# Side-chain replacements in a nanobody against a bacterial SH3b domain-containing protein

Target, a bacterial SH3b domain-containing protein: MNTRWFLVLLMVLIAHGAHADADGPDHWNVVGVAAGDVLNIRQEPSGTAAKIGEIPPDGTCVKNLRCVGGLTFEEFTTLSEAEQDEIKKERPRWCYIEYKGIKGWVAGRYLREGSCQQ

Starting nanobody, numbered sequentially along the chain: QVQLQESGGGLVAAGGSLRLSCAASGNIRNIKFMGWYRQAPGKERELVASILSNGSTIYADSVKGRFTISRDNAKNTVYLAMASLKPEDTAVYYCAAARVDSYGGRYYVNVTSLYWGQGTQVTVSS

Structure prediction before any mutation:
Amino acid sequence: MNTRWFLVLLMVLIAHGAHADADGPDHWNVVGVAAGDVLNIRQEPSGTAAKIGEIPPDGTCVKNLRCVGGLTFEEFTTLSEAEQDEIKKERPRWCYIEYKGIKGWVAGRYLREGSCQQ
Amino acid sequence: QVQLQESGGGLVAAGGSLRLSCAASGNIRNIKFMGWYRQAPGKERELVASILSNGSTIYADSVKGRFTISRDNAKNTVYLAMASLKPEDTAVYYCAAARVDSYGGRYYVNVTSLYWGQGTQVTVSS
């Protein structure tokens, strides 16, 4: 007598997913950019790097991917405001972002945390 | 947005102890910096103690050995245990929180994501 065995194929979805959340906020709003100007998106975190896109001065829903530069934990907590301001000039914050399908670097001083509502 | 709610302030005699708490709520993802600042009347706001989510701490020299900062990452709550209190510790104590960027083996405080509580009064009587 033939025994019928039904093999249940268990699809184990391996979630590559115990990743820590990305650093910083999820999204940015553009601030401090004059009307008629734009926030440049650049290939490298430098003001002289090639422009590869732009964000309007009222831009929202700018996806944060990561930032570099700015103040370390030690600098923020131990230095005077004047000393901190000098470091911001020497090591300004640059953020790698995505906006309307373009990934690149923007100057962090023009970014404030925002929410993105569809 | 992130909201910070302080509690635990009050009036205490010199030599006494207090424990401050600050709970963060709202969009608290990546709030890795938390700290306590204080402001006495007519003075600038100054650091008291700060802590990262990895346990790294920094204290102002004036409170070292008397104050201890700690945090509960699961509750997004920071504590300040204050002992051997002096009249000069009298101030409004503010909780601060910020998101942090990790880069080059270092932690960077994202100052455009810096949040403040409303403050809690600590008064130390002589």

All structures and binding effects were computed, and none was tested by experiment.

## Trial 1: p.Thr112Asp

With p.Thr112Asp in CDR3, the binder's predicted grip on the target was tighter than before. Threonine had hydrogen-bonded to target Arg93. Aspartate formed a salt bridge with that arginine, packed against target Leu111 and added a backbone hydrogen bond to target Glu113. Pairing opposite charges probably helped, and the variant became the parent sequence.

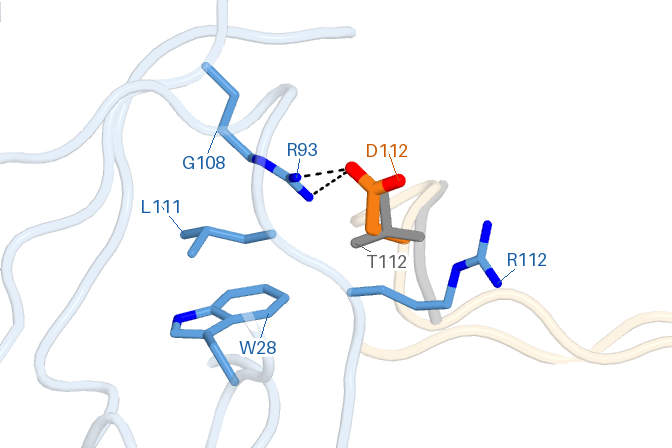
Replacement p.Thr112Asp near target Trp28, Arg93 and Leu111, with the old side chain gray, the new one orange and target residues blue. The close-ups each come from a single predicted structure, whose polar contacts are dashed; only those that persist from model to model count as bonds in the text.

## Trial 2: p.Asp101Glu

The computed binding outcome for p.Asp101Glu in CDR3, compared with the parent sequence, was a loss. Aspartate had rested against target Cys67. Glutamate, one carbon longer, kept that contact but also reached target Asp23, bringing two negative charges together. The extra length may have fitted poorly, with repulsion possibly adding to the cost. Aspartate stayed.

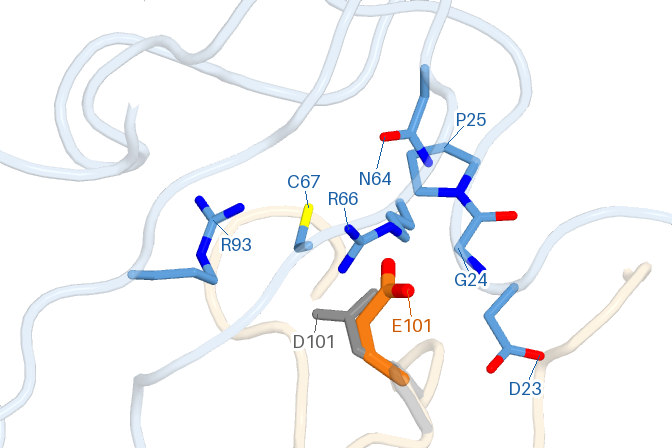
Replacement p.Asp101Glu beside target Asp23, Arg66 and Cys67.

## Trial 3: p.Phe33Val

Introducing p.Phe33Val into CDR1 lowered the binder's predicted affinity. The phenylalanine ring had spanned Phe73, Phe76 and Thr77 on a target helix, whereas valine reached only Phe73. Although also hydrophobic, valine was apparently too small to cover this patch, and it was discarded.

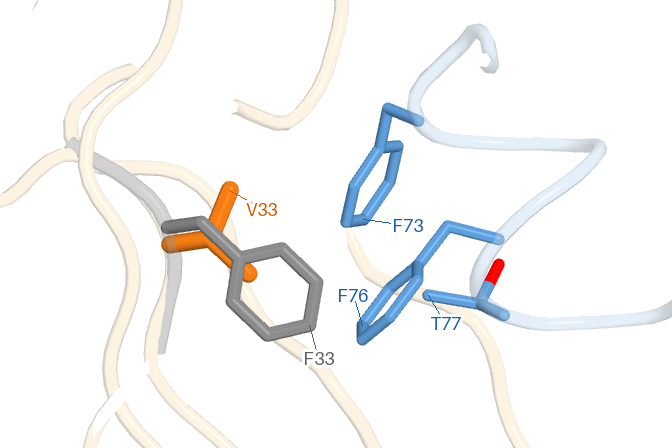
Replacement p.Phe33Val facing target Phe73, Phe76 and Thr77.

## Trial 4: p.Val100Leu

The model suggested that p.Val100Leu in CDR3 left affinity far lower than before. Valine's backbone had hydrogen-bonded to that of target Gly24, while leucine only grazed target Asp23, Gly24 and Phe73. Binder Phe33, Ser50 and Ile58 also lost contacts with the target helix, so the larger side chain may have disturbed how the wider binding surface sat. Valine was retained.

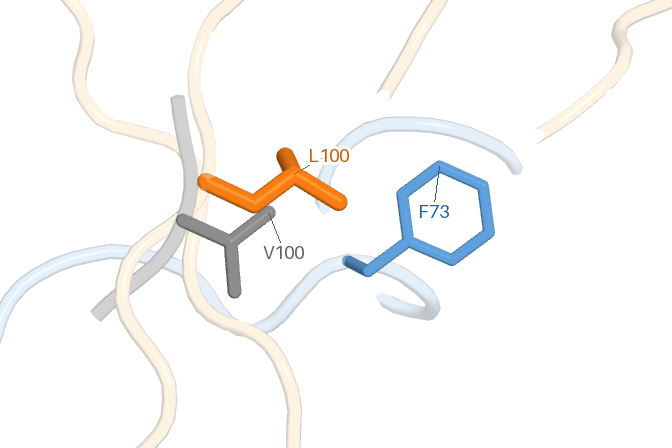
Replacement p.Val100Leu with target Phe73.

## Trial 5: p.Tyr108His

Carrying p.Tyr108His in CDR3, the nanobody was predicted to be a weaker binder than the parent sequence. Tyrosine had lain along the target loop from Gly69 to Thr72. Histidine kept target Leu71 and Thr72 but lost Gly69 and Gly70. Glycines leave backbone exposed for a broad ring to rest on, and the smaller ring probably covered it less well. The replacement was dropped.

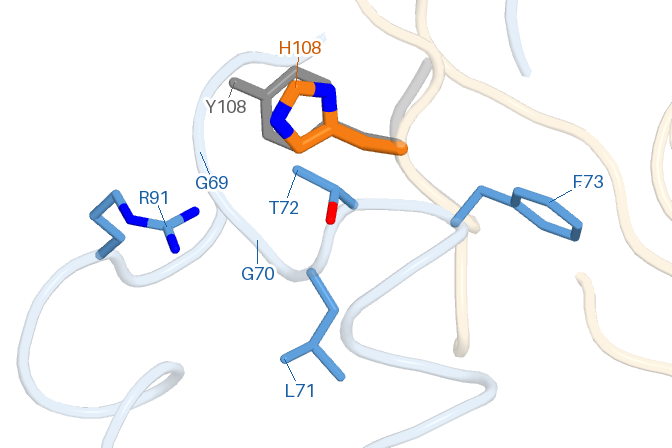
Replacement p.Tyr108His along target Gly69, Gly70, Leu71 and Thr72.

## Trial 6: p.Tyr108Asn

When p.Tyr108Asn was applied, modeled binding weakened sharply. Asparagine hydrogen-bonded to the backbone of target Gly69, but of tyrosine's packing along the loop, only that with target Leu71 remained. The new polar contact seemingly could not repay the lost surface, and tyrosine stayed.

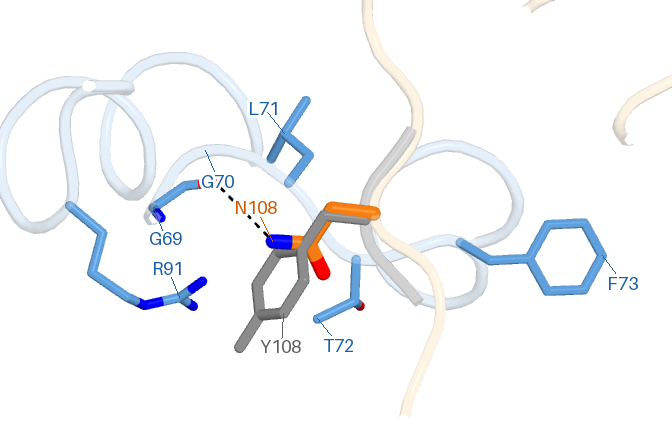
Replacement p.Tyr108Asn near target Gly69, Leu71 and Arg91.

## Trial 7: p.Asp101Gln

The p.Asp101Gln variant's predicted grip was looser than that of the parent sequence. Glutamine kept aspartate's contact with target Cys67 and extended to target Asp23 and Gly24. Because neutral glutamine and charged glutamate both fared worse, their shared length offered a better explanation than repulsion alone. The parent sequence was unchanged.

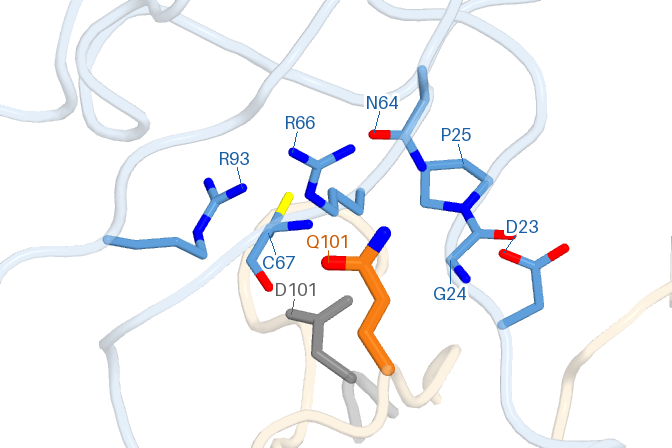
Replacement p.Asp101Gln beside target Asp23, Gly24 and Cys67.

## Trial 8: p.Ser113Asn

Against the parent sequence, the computed binding outcome for p.Ser113Asn in CDR3 was a gain. Serine had touched and hydrogen-bonded to target Glu113. Asparagine bonded to the backbone of target Leu111 and Glu113 and also packed against target Arg112.

The amide's longer reach along this strand plausibly helped, although contacts shifted elsewhere too. Binder Val100 lost its backbone bond to target Gly24, suggesting that this bond alone did not explain the p.Val100Leu result. The new parent sequence carried p.Ser113Asn alongside p.Thr112Asp.

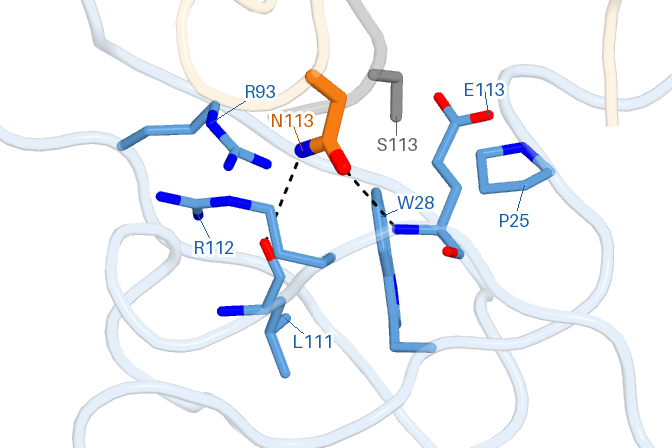
Replacement p.Ser113Asn next to target Leu111, Arg112 and Glu113.

## Trial 9: p.Tyr108Gln

Introducing p.Tyr108Gln greatly lowered predicted affinity. In this parent sequence, tyrosine lay against target Gly69, Gly70 and Thr72, a loop that glutamine merely brushed. A flexible polar chain appeared to be a poor substitute for a flat ring, and it was not kept.

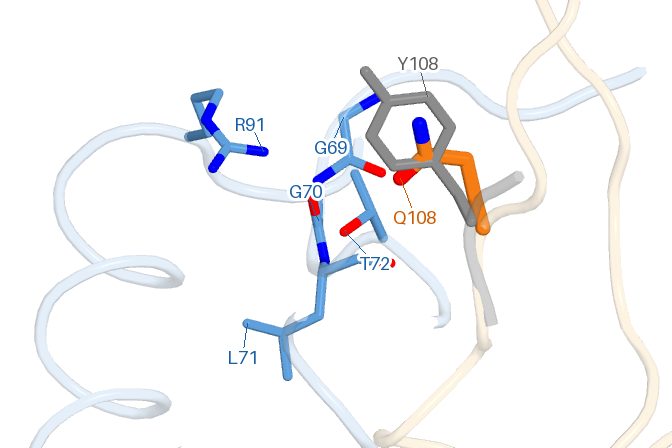
Replacement p.Tyr108Gln by the target loop from Gly69 to Thr72.

## Trial 10: p.Tyr108Ile

The model suggested that p.Tyr108Ile left affinity lower than before. Isoleucine packed against target Gly70, Leu71 and Thr72 but missed Gly69, which tyrosine had reached. Like histidine, it preserved more loop packing than either amide, which may explain why those two replacements cost less. Tyrosine again stayed.

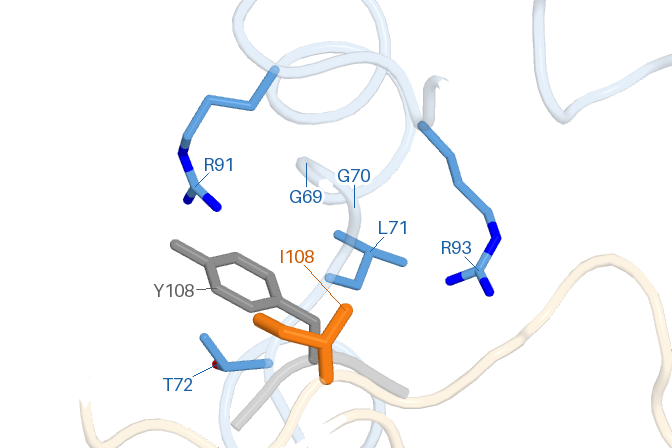
Replacement p.Tyr108Ile with target Gly69, Gly70, Leu71 and Thr72.

## Trial 11: p.Val109Leu

Carrying p.Val109Leu in CDR3, the nanobody was expected to bind far more weakly than the parent sequence. Leucine preserved valine's backbone hydrogen bond with target Leu71 and its packing against target Phe76, but lost target Phe73. Binder framework Glu44 also came near the like-charged target Glu81. Compact, beta-branched valine may have fitted better, though these changes did not fully explain so large a loss. Valine remained.

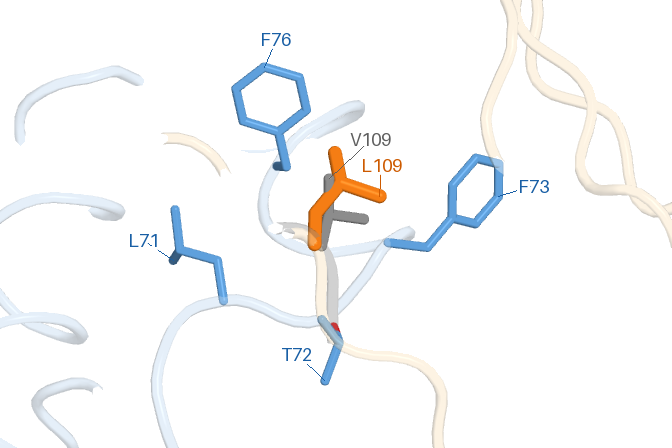
Replacement p.Val109Leu among target Leu71, Phe73 and Phe76.

## Trial 12: p.Arg99Tyr

When p.Arg99Tyr was applied in CDR3, predicted binding strengthened. Both residues packed against target Gly24, Pro25 and Glu113, but tyrosine exchanged arginine's salt bridge to Glu113 for a hydrogen bond. Binder Asn30 also regained bonds to the backbone of target Ala22 and Gly24. A rigid ring may have suited the glycine and proline surface enough to outweigh the lost charge pair. The replacement joined the parent sequence.

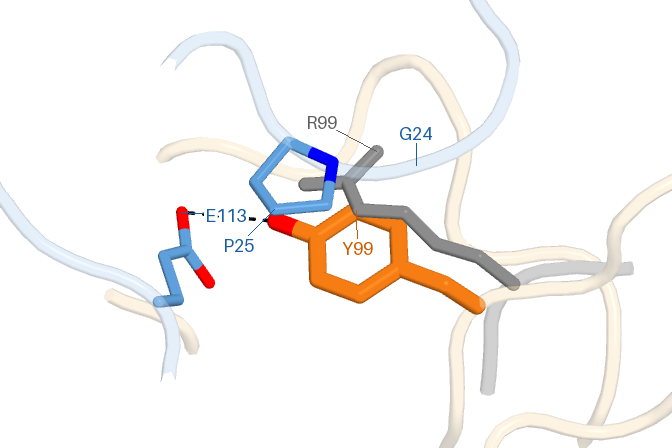
Replacement p.Arg99Tyr facing target Gly24, Pro25 and Glu113.

## Trial 13: p.Tyr115Gln

The p.Tyr115Gln variant's modeled grip was about as tight as before. Tyrosine, at the end of CDR3, had hydrogen-bonded to target Glu113, while glutamine found no lasting partner on the target. That bond seemed dispensable, perhaps because binder Tyr99 also engaged the glutamate. The replacement was not carried forward.

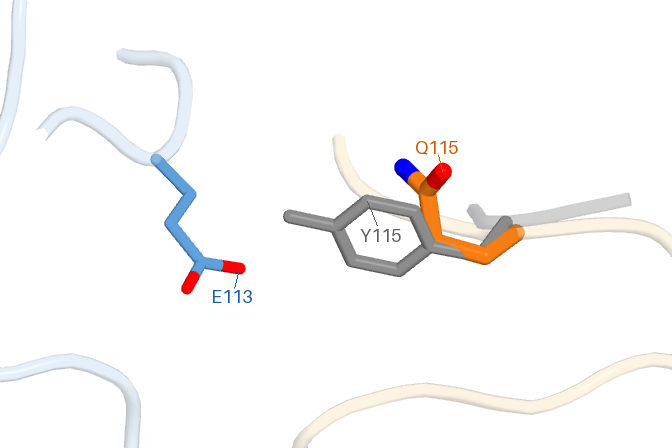
Replacement p.Tyr115Gln near target Glu113.

## Trial 14: p.Asn110Pro

The predicted binding outcome for p.Asn110Pro in CDR3 was a large loss relative to the parent sequence. Proline still touched target Arg93 but could not supply asparagine's hydrogen bond to it. Binder Asp112 lost its packing there too, although binder Asp101 gained a salt bridge to the same arginine. The missing bond and proline's constrained backbone may both have contributed. Asparagine was kept.

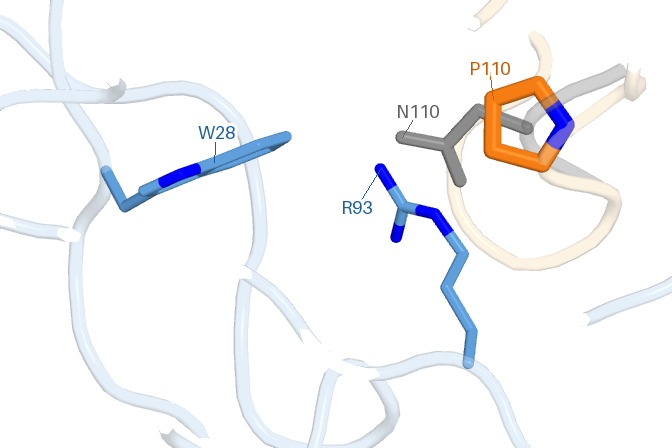
Replacement p.Asn110Pro beside target Trp28 and Arg93.

## Trial 15: p.Phe33Tyr

Introducing p.Phe33Tyr into CDR1 kept predicted affinity about level. Tyrosine covered target Phe73, Phe76 and Thr77 just as phenylalanine had. Taken with the valine trial, this suggested that the ring mattered and the added hydroxyl made little difference. Phenylalanine stayed.

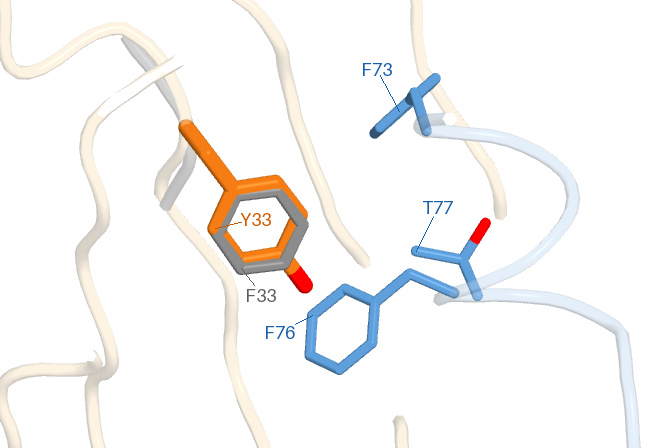
Replacement p.Phe33Tyr against target Phe73, Phe76 and Thr77.

## Trial 16: p.Tyr107Ser

The model suggested that p.Tyr107Ser in CDR3 left affinity roughly where it was. Both residues hydrogen-bonded to target Phe73 backbone to backbone, which probably explained why the ring could be spared. The parent sequence kept tyrosine.

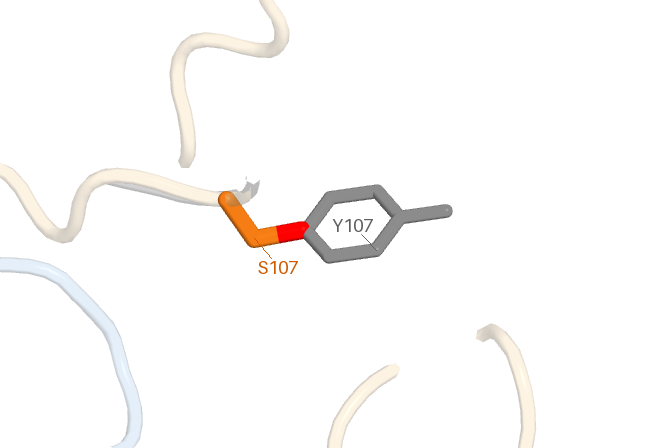
Replacement p.Tyr107Ser, with no target residue close enough to be drawn.

## The resulting design

The best design combined p.Arg99Tyr, p.Thr112Asp and p.Ser113Asn. It was predicted to bind far better than the starting nanobody, and its interface was modeled with confidence.

Final sequence: QVQLQESGGGLVAAGGSLRLSCAASGNIRNIKFMGWYRQAPGKERELVASILSNGSTIYADSVKGRFTISRDNAKNTVYLAMASLKPEDTAVYYCAAAYVDSYGGRYYVNVDNLYWGQGTQVTVSS

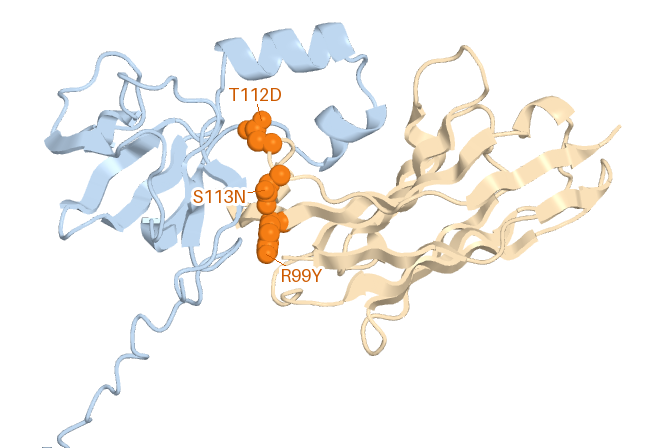
The whole final complex, with the target pale blue, the binder pale orange and the side chains that differ from the start as orange spheres.

## What this target wants from a binder

The predictions favored broad rings on two target surfaces: phenylalanine or tyrosine at binder position 33 against the helix bearing Phe73, Phe76 and Thr77, and tyrosine at 108 along the loop from Gly69 to Thr72. They also preferred tyrosine to arginine at 99, over target Gly24 and Pro25.

Among polar contacts, they favored binder Asp112 and Asn110 as partners for target Arg93, and binder Asn113 against the backbone of the target strand around Glu113. Binder Arg29 and Lys32 formed salt bridges with target Asp26 and Asp23, respectively, but were never varied.

The predictions argued against leucine in place of valine at binder positions 100 and 109, longer side chains at 101, proline at 110, valine at 33 and smaller residues, especially amides, at 108. Positions 107 and 115 appeared more forgiving, each giving up its ring with little change in predicted binding.